How does a small protein cover a patch where greasy side chains sit right beside charged ones? Burying hydrocarbon is usually rewarding, but burying a charge without a partner is costly. That is the problem posed by this site on a TIR domain-containing protein from unclassified Acidobacteriota, and the candidate is an 81-residue minibinder. Every verdict on binding comes from a predicted interface, so structures and outcomes alike are computed, not measured.

Target, possibly one domain of the full protein: MQVFLSYAPSDEAFAKALSSQLTRRGLSVWSPGEEVLPGDNVWLRIGEALKNSRAMIVLVSPDSMRSENVRREIEYALGQPNYEGRLFPVQVRPTNDIPWVLRRFKTFDARQSAAKVSESIVNALSQVA

Starting binder: NSSSSLSSSERRRLYRRLLPNFLEFKSFFPDFLKNEGESEEEKFERLFRVFKRLLKPEIDFDDEENTEELKKELREAFFLQ

This is the structural model for those sequences.
């Protein structure tokens, strides 16, 4: 299954580490920072990836919680029945104003390594099916 | 547990807790509710279905007696734009 990775640019280092670990565990990960090339229609590529994905991982930080792009991606995932509530917030930096919407989901903690977080997410995904 | 229904004060307290979360949730979905041919009632029902699912760990509208009044109040808030 394809997993959409939503994050603010300031969190890209953790996003890359997490994406690498998830890919090693057999998940197809789509992220704007790795998949969108210069000259691409950014919004078309993001829209196609959101349609093709069945789960979302959101890196939670002060920057991502203020990002319109992250908000719109979450909105899409929450509104699409084929995601079936497979939304996984991962807190990567201390964040005070996490929206009520995200607090409804189990939040994974980046104090654990990317490897441990990815294992926990893969386990959670195997139980949804 | 002599009553299986919410009292007026219990319903009012629950509504005060739910309304800010519902309005925040609605504001999260400004564009996904745009679906041509869909009535405003259908848009509310679709939004409420997602909201209800997110509440299930705390409140199950299908299992709580008399939650229909709470849904009606949230519906009114939805239309007060």
């Amino acid at each position: 299954m394809q997993v959409f990775l939503s994050y603010a640019p300031s969190d890209e280092a953790f996003a890359k580490a997490l994406s690498s670990q998830l890919t090693r565990r057999g998940l197809s990960v789509w992220s704007p920072g790795e998949e969108v090339l210069p000259g691409d229609n950014v919004w078309l590529r993001i829209g196609e990836a959101l349609k093709n994905s069945r789960a979302m991982i959101v890196l939670v930080s002060p920057d991502s919680m203020r990002s319109e792009n992250v908000r719109r991606e979450i909105e899409y995932a929450l509104g699409q029945p084929n995601y079936e509530g497979r939304l996984f917030p991962v807190q990567v930096r201390p964040t005070n104003d996490i929206p009520w919407v995200l607090r409804r989901f189990k939040t994974f903690d980046a104090r654990q390594s990317a490897a441990k977080v990815s294992e926990s997410i893969v386990n959670a995904l195997s139980q949804v099916a | 547990n002599s009553s299986s229904s919410l009292s007026s004060s219990e319903r009012r307290r629950l509504y005060r807790r739910l309304l800010p979360n519902f309005l925040e949730f609605k504001s999260f979905f400004p564009d996904f509710l745009k679906n041509e041919g869909e009535s405003e009632e259908e848009k509310f029902e679709r939004l409420f279905r997602v909201f209800k699912r997110l509440l299930k760990p705390e409140i199950d509208f299908d299992d709580e007696e008399n939650t229909e009044e709470l849904k009606k109040e949230l519906r009114e808030a939805f239309f007060l734009q």

On the target, one helical stretch presents Arg71, Ile74, Glu75 and Leu78. Another presents Trp100, Val101 and Arg104, flanked by loop residues Pro99 and Phe105. The binder meets them with its first two helices and the connecting loop. At each step, a script mutates the best binder so far, the parent sequence, and the result is compared with that parent.

## Step 1: Lysine and valine

Phe29Lys with Leu54Val ranks far worse. In the parent, the binder's loop residue Phe29 rests against target Glu75 and Leu78, while Leu54, on the second helix, touches target Trp100 and Phe105. Lysine could in principle pair with Glu75, but it gives up a broad ring, and valine shortens the reach at 54. The variant has no reliable predicted placement, so its contacts are unknown.

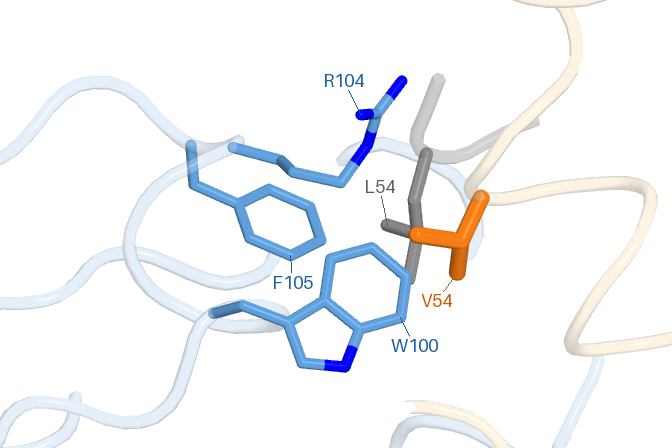
Leu54Val beside target Trp100, Arg104 and Phe105, with the old side chain gray, the new one orange and target residues blue. The close-ups each come from a single predicted structure, whose polar contacts are dashed; the description keeps to bonds found in a majority of the models.

## Step 2: Tyrosine and asparagine

Phe25Tyr plus Leu54Asn is expected to hurt. Phe25, on the binder's first helix, lies against target Trp100 and Val101. Both mutations put polar groups where the parent offers hydrocarbon, which may mean shedding water without gaining hydrogen bonds. The docking becomes too uncertain to check.

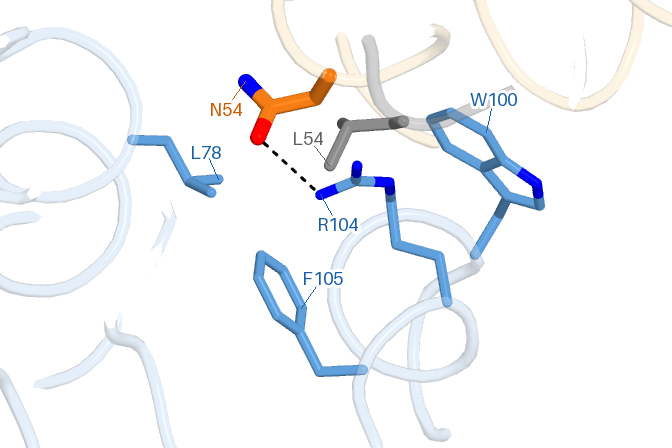
Leu54Asn with target Leu78, Trp100, Arg104 and Phe105.

## Step 3: Arginine and tyrosine

The pair Phe29Arg and Glu58Tyr is computed to be strongly unfavorable. Glu58, on the binder's second helix, forms a salt bridge with target Arg104 that neutral tyrosine cannot reproduce. Arginine at 29 also brings a charge near target Leu78. Either could explain why no clear binding mode emerges.

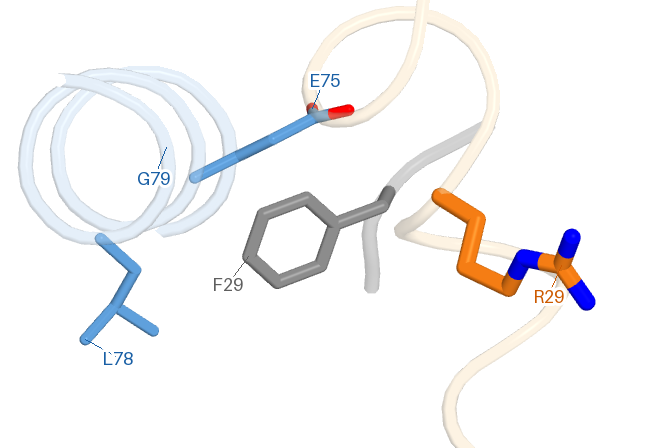
Phe29Arg, laid onto the parent's pose, near target Glu75, Leu78 and Gly79.

## Step 4: Histidine and serine

With Phe29His and Phe51Ser, the binder is predicted to bind much more weakly. Phe51, on its second helix, normally leans on target Trp100, and serine has little surface to offer in its place. Histidine keeps a ring at 29, but a smaller, more polar one. Both halves of the site plausibly lose nonpolar cover, though the modelled complex is unreliable.

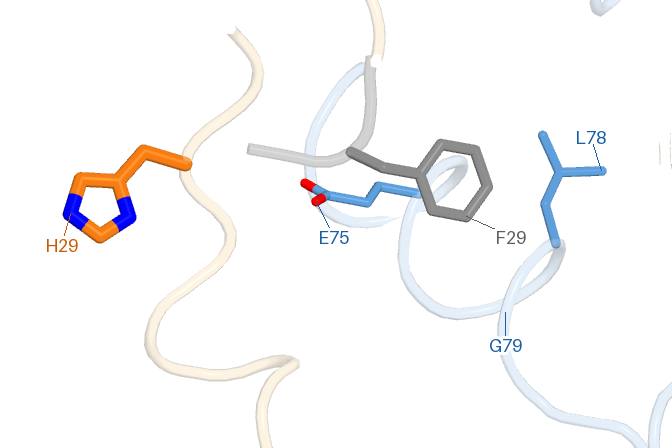
Phe29His, superimposed on the parent's pose, with target Glu75, Leu78 and Gly79.

## Step 5: Serine and tyrosine

Leu6Ser together with Phe29Tyr ranks much worse, and the binder's position becomes uncertain. Leu6, near the binder's N-terminus, has no lasting contact with the target. Suspicion therefore falls on tyrosine's added hydroxyl, which may fit poorly by target Glu75 and Leu78. An indirect effect of Leu6Ser remains possible.

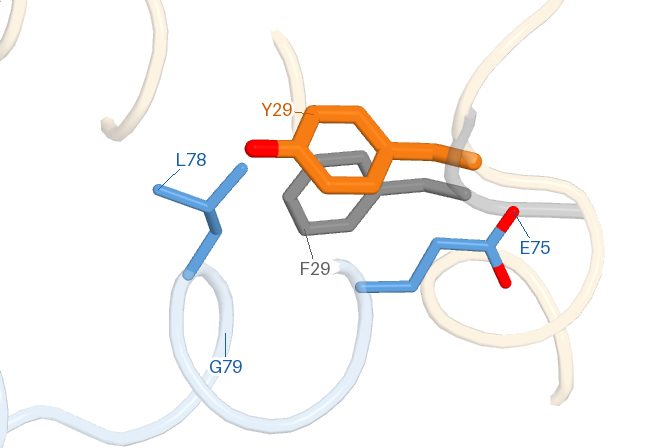
Phe29Tyr beside target Glu75, Leu78 and Gly79.

## Step 6: Two glutamates

Arg53Glu and Leu54Glu are expected to hurt badly. The binder's Arg53 only grazes target Leu78, whereas Leu54 sits against the rings of target Trp100 and Phe105. A carboxylate is probably a poor neighbor for those rings, even with target Arg104 nearby. The pair also makes the second helix more acidic, and no dependable pose is found.

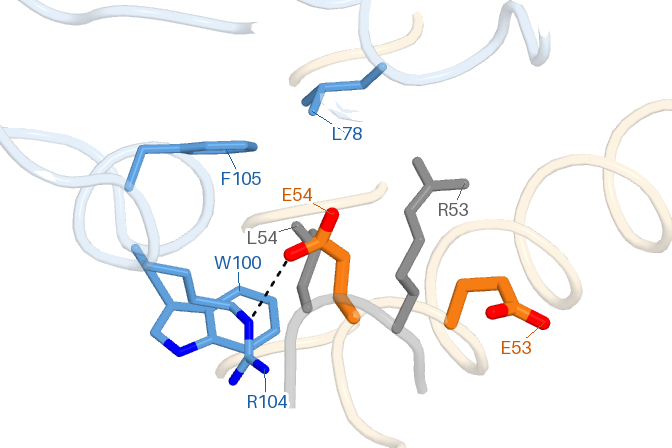
Leu54Glu and Arg53Glu with target Leu78, Trp100, Arg104 and Phe105.

## Step 7: Tyrosine and isoleucine

Combining Phe29Tyr with Leu54Ile is computed to be unfavorable. Isoleucine is as large and greasy as leucine but branches closer to the backbone, which could alter the fit against target Trp100 and Phe105. However, Phe29Tyr also appears in step 5 and might account for the loss alone. The docking is too doubtful to separate them.

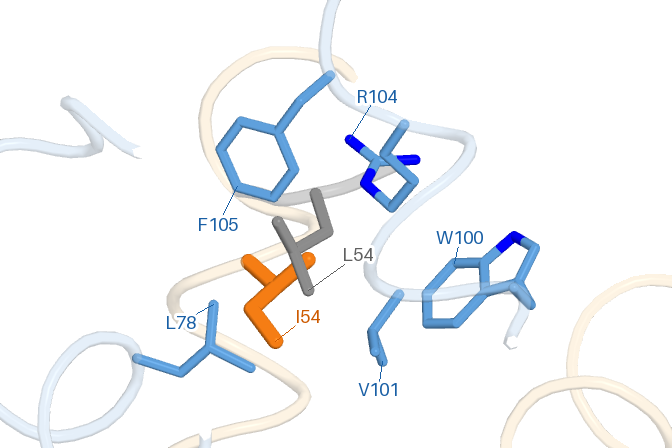
Leu54Ile among target Leu78, Trp100, Val101, Arg104 and Phe105.

## Step 8: Lysine and glycine

The variant carrying Ser27Lys and Leu54Gly ranks worse, with no settled placement. Ser27, on the binder's first helix, just brushes target Arg71, so lysine could bring like charges together. Glycine removes the side chain that meets target Trp100 and Phe105 and tends to loosen helices. The parent's contacts do not explain why so drastic a change costs less than step 1.

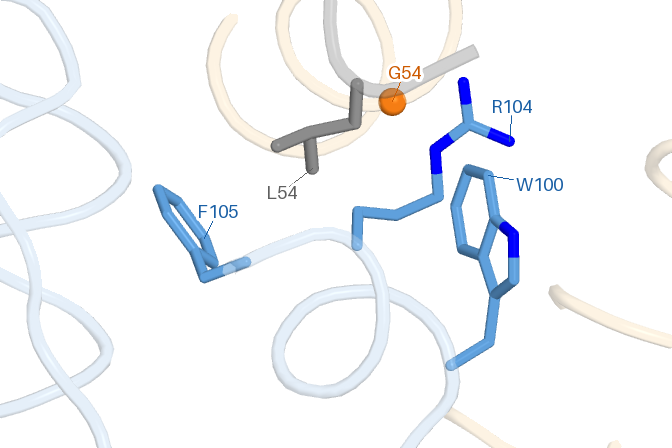
Leu54Gly next to target Trp100, Arg104 and Phe105.

## Step 9: Alanine and isoleucine

Much weaker binding is predicted for Glu24Ala with Phe28Ile. Both sit on the binder's first helix, where Glu24 touches target Trp100 and hydrogen-bonds to its backbone, and Phe28 spans target Arg71, Ile74, Pro99 and Val101. Alanine cannot make that side-chain bond, and isoleucine probably covers less ground. The new interface cannot be read with confidence.

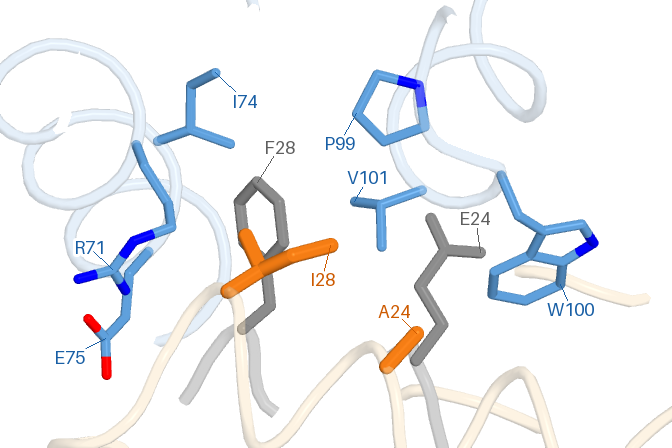
Phe28Ile and Glu24Ala, laid onto the parent's pose, with target Arg71, Ile74, Glu75, Pro99, Trp100 and Val101.

## Step 10: Leucine and lysine

Glu24Leu paired with Phe51Lys is computed to be highly unfavorable. Both binder positions contact target Trp100 in the parent. Leucine has no acceptor for the backbone hydrogen bond, and lysine replaces a ring with a flexible, charged chain. Disturbing two contacts to the same tryptophan may be why the binder finds no clear position.

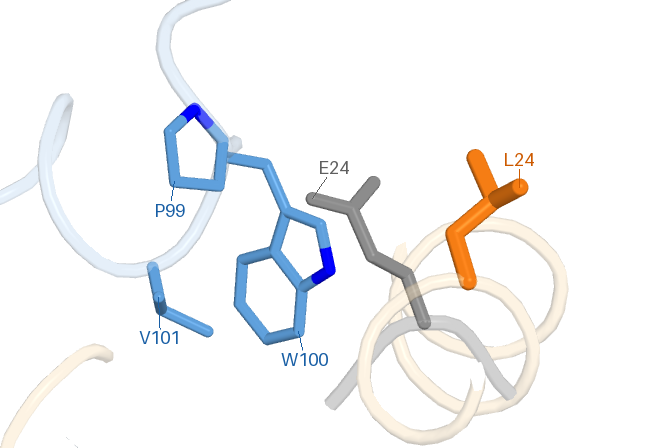
Glu24Leu near target Pro99, Trp100 and Val101.

## Step 11: Aspartate and leucine

Ser27Asp with Phe51Leu is predicted to bind more weakly. Aspartate might attract target Arg71, but no trustworthy pose supports that pairing. Leucine keeps binder position 51 nonpolar beside target Trp100 while losing the flat ring. The drop is milder than with serine or lysine there, which would fit a preference for hydrophobic bulk, although the accompanying mutations differ.

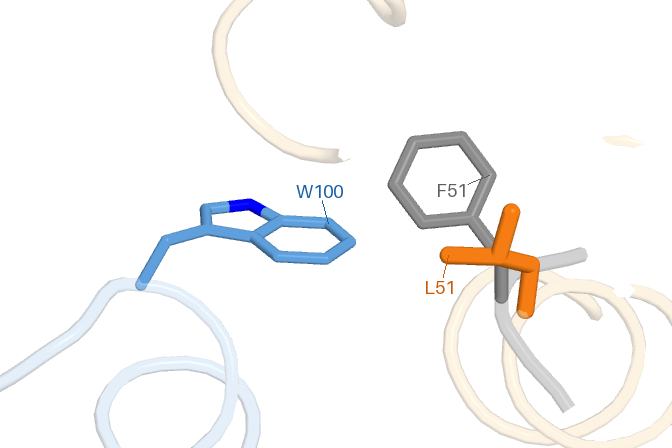
Phe51Leu beside target Trp100.

## Step 12: Tryptophan and aspartate

Phe25Trp and Leu54Asp together rank far worse. A larger ring may crowd the spot where the binder's Phe25 meets target Trp100 and Val101. Aspartate, like glutamate earlier, puts a charge at a position that faces aromatic rings. Both explanations are inferences, since the variant's placement is unresolved.

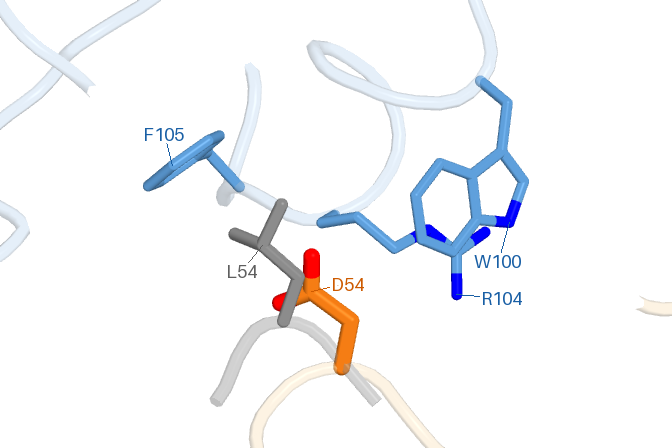
Leu54Asp, superimposed on the parent's pose, with target Trp100, Arg104 and Phe105.

## Step 13: Tryptophan and glutamine

Phe28Trp with Asp31Gln is expected to help, and both mutations enter the parent sequence. The binder's Trp28 meets the same target residues as phenylalanine, Arg71, Ile74, Pro99 and Val101, with a broader ring. In the binder's loop, Gln31 keeps the backbone hydrogen bond to target Glu75 and now also lies against that residue. Extra ring surface and the removal of a negative charge near Glu75 are both plausible benefits, and this step cannot divide the credit.

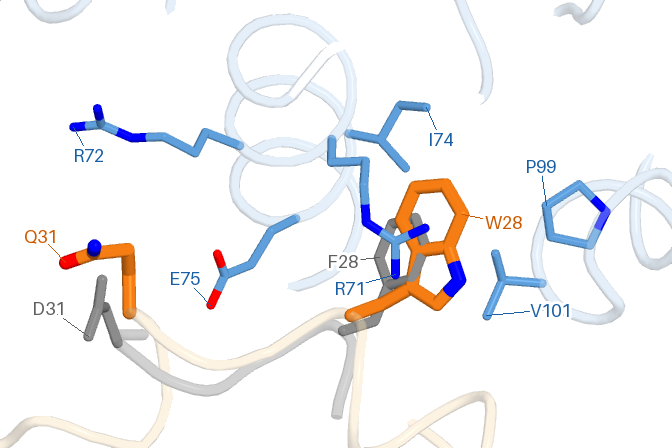
Phe28Trp and Asp31Gln with target Arg71, Arg72, Ile74, Glu75, Pro99 and Val101.

## Step 14: Arginine and phenylalanine

Adding Lys26Arg and Leu70Phe gives a binder predicted to bind much more tightly, and it becomes the parent. Neither position 26, on the first helix, nor 70, on the third, touches the target consistently before or after.

Instead, the pose shifts. The binder's Leu18 reaches target Trp100 as Phe25 leaves it, and Phe29 picks up target Ile74. Trp28 trades target Ile74 and Val101 for Met65. The mutations may adjust how the binder's helices sit together, but the contacts do not reveal the cause.

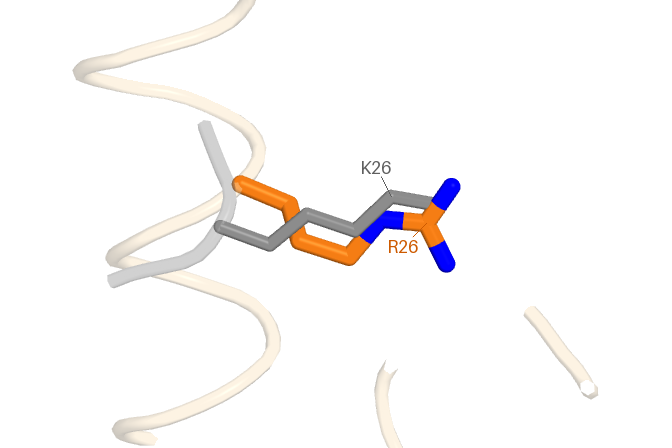
Lys26Arg, with no target residue close enough to be drawn.

## Step 15: Asparagine and threonine

Against this new parent, Phe29Asn with Val50Thr is computed to be very unfavorable. The binder's Phe29 now touches target Ile74, Glu75, Leu78 and Val101, and Val50, on the second helix, also meets Leu78. Asparagine is smaller and polar, and threonine swaps a methyl for a hydroxyl. Both probably weaken the oily cover over Leu78, and the docking is no longer well defined.

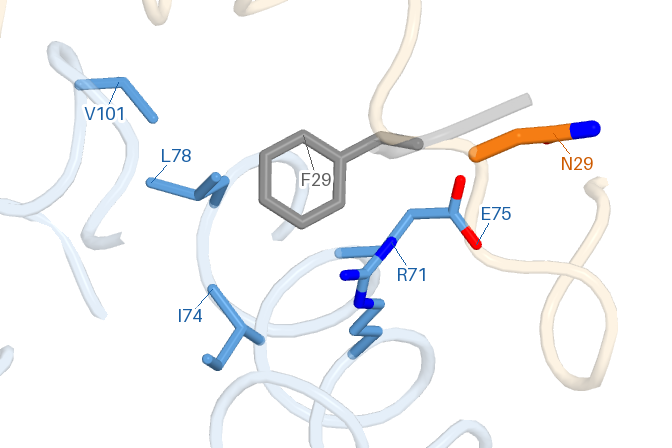
Phe29Asn, laid onto the parent's pose, among target Arg71, Ile74, Glu75, Leu78 and Val101.

## Step 16: Two lysines

Glu24Lys plus Arg46Lys ranks far worse. The binder's Glu24 rests on target Pro99 and hydrogen-bonds to the Trp100 backbone, while Lys24 holds no stable contact. Lys46, on the second helix, still touches target Gly79 as arginine does.

Elsewhere, binder Trp28 exchanges its packing against target Arg71 for a backbone hydrogen bond, Phe29 gains target Arg71 and Pro99, and Arg53 loses target Gly85. Position 24 is the likelier cause, since lysine, like alanine and leucine, lacks a side-chain hydrogen-bond acceptor.

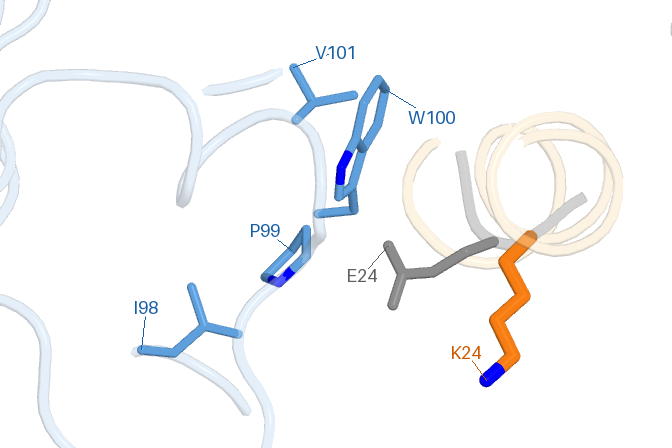
Glu24Lys near target Ile98, Pro99, Trp100 and Val101.

## Step 17: Asparagine and phenylalanine

Phe32Asn with Leu54Phe is expected to hurt severely, and the predicted placement is unreliable. In the parent, the binder's loop residue Phe32 covers target Glu75, Leu78 and Gly79. Asparagine could keep its backbone hydrogen bond to Glu75, but hardly that coverage. Leu54 nestles among target Trp100, Val101, Arg104 and Phe105, with a backbone hydrogen bond to Arg104, and a rigid ring may not fit there.

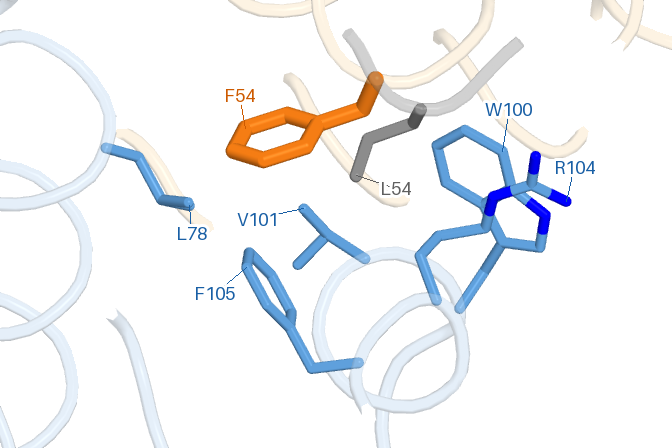
Leu54Phe with target Leu78, Trp100, Val101, Arg104 and Phe105.

## What the target wants

The best design is the one from step 14, carrying Lys26Arg, Phe28Trp, Asp31Gln and Leu70Phe. It ranks far better than the start, and its interface is predicted with confidence.

Final binder: NSSSSLSSSERRRLYRRLLPNFLEFRSWFPQFLKNEGESEEEKFERLFRVFKRLLKPEIDFDDEENTEEFKKELREAFFLQ

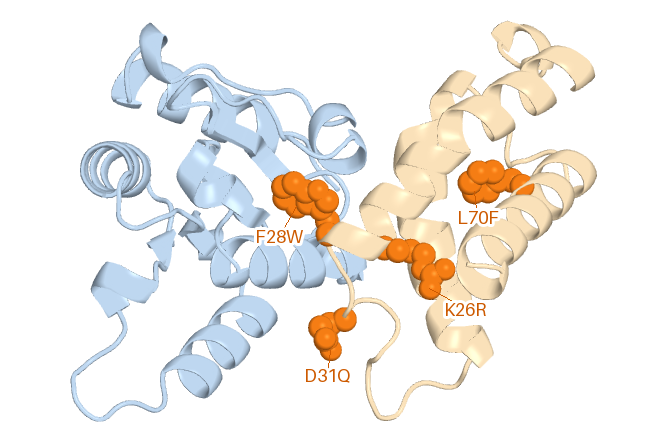
The whole final complex, with the target pale blue, the binder pale orange and side chains that differ from the start as orange spheres.

The predictions favor nonpolar cover over both halves of the site. The binder surrounds target Trp100 with Leu18, Asn21, Phe51, Leu54 and Leu55, while its Phe25 meets neighboring Val101. Its Phe29, Phe32 and Val50 cover target Leu78, and Trp28 lays a broad ring across target Met65, Arg71 and Pro99.

Polar anchors complete the modelled interface: an acceptor at binder position 24 for the Trp100 backbone, an acid at 58 for target Arg104, and backbone hydrogen bonds from 31 and 32 to target Glu75, with neutral glutamine at 31. Arg26 and Phe70 are favored as a pair despite lying outside the interface.

The predictions argue against charged, polar or smaller replacements at 29, 51 and 54, and against losing the acid at 24. Even close relatives, such as tyrosine at 29 or isoleucine at 54, appear only in variants that rank worse. Because every mutation comes with a partner, these preferences are inferred from recurring patterns, and phenylalanine at 29 and leucine at 54 have the broadest support.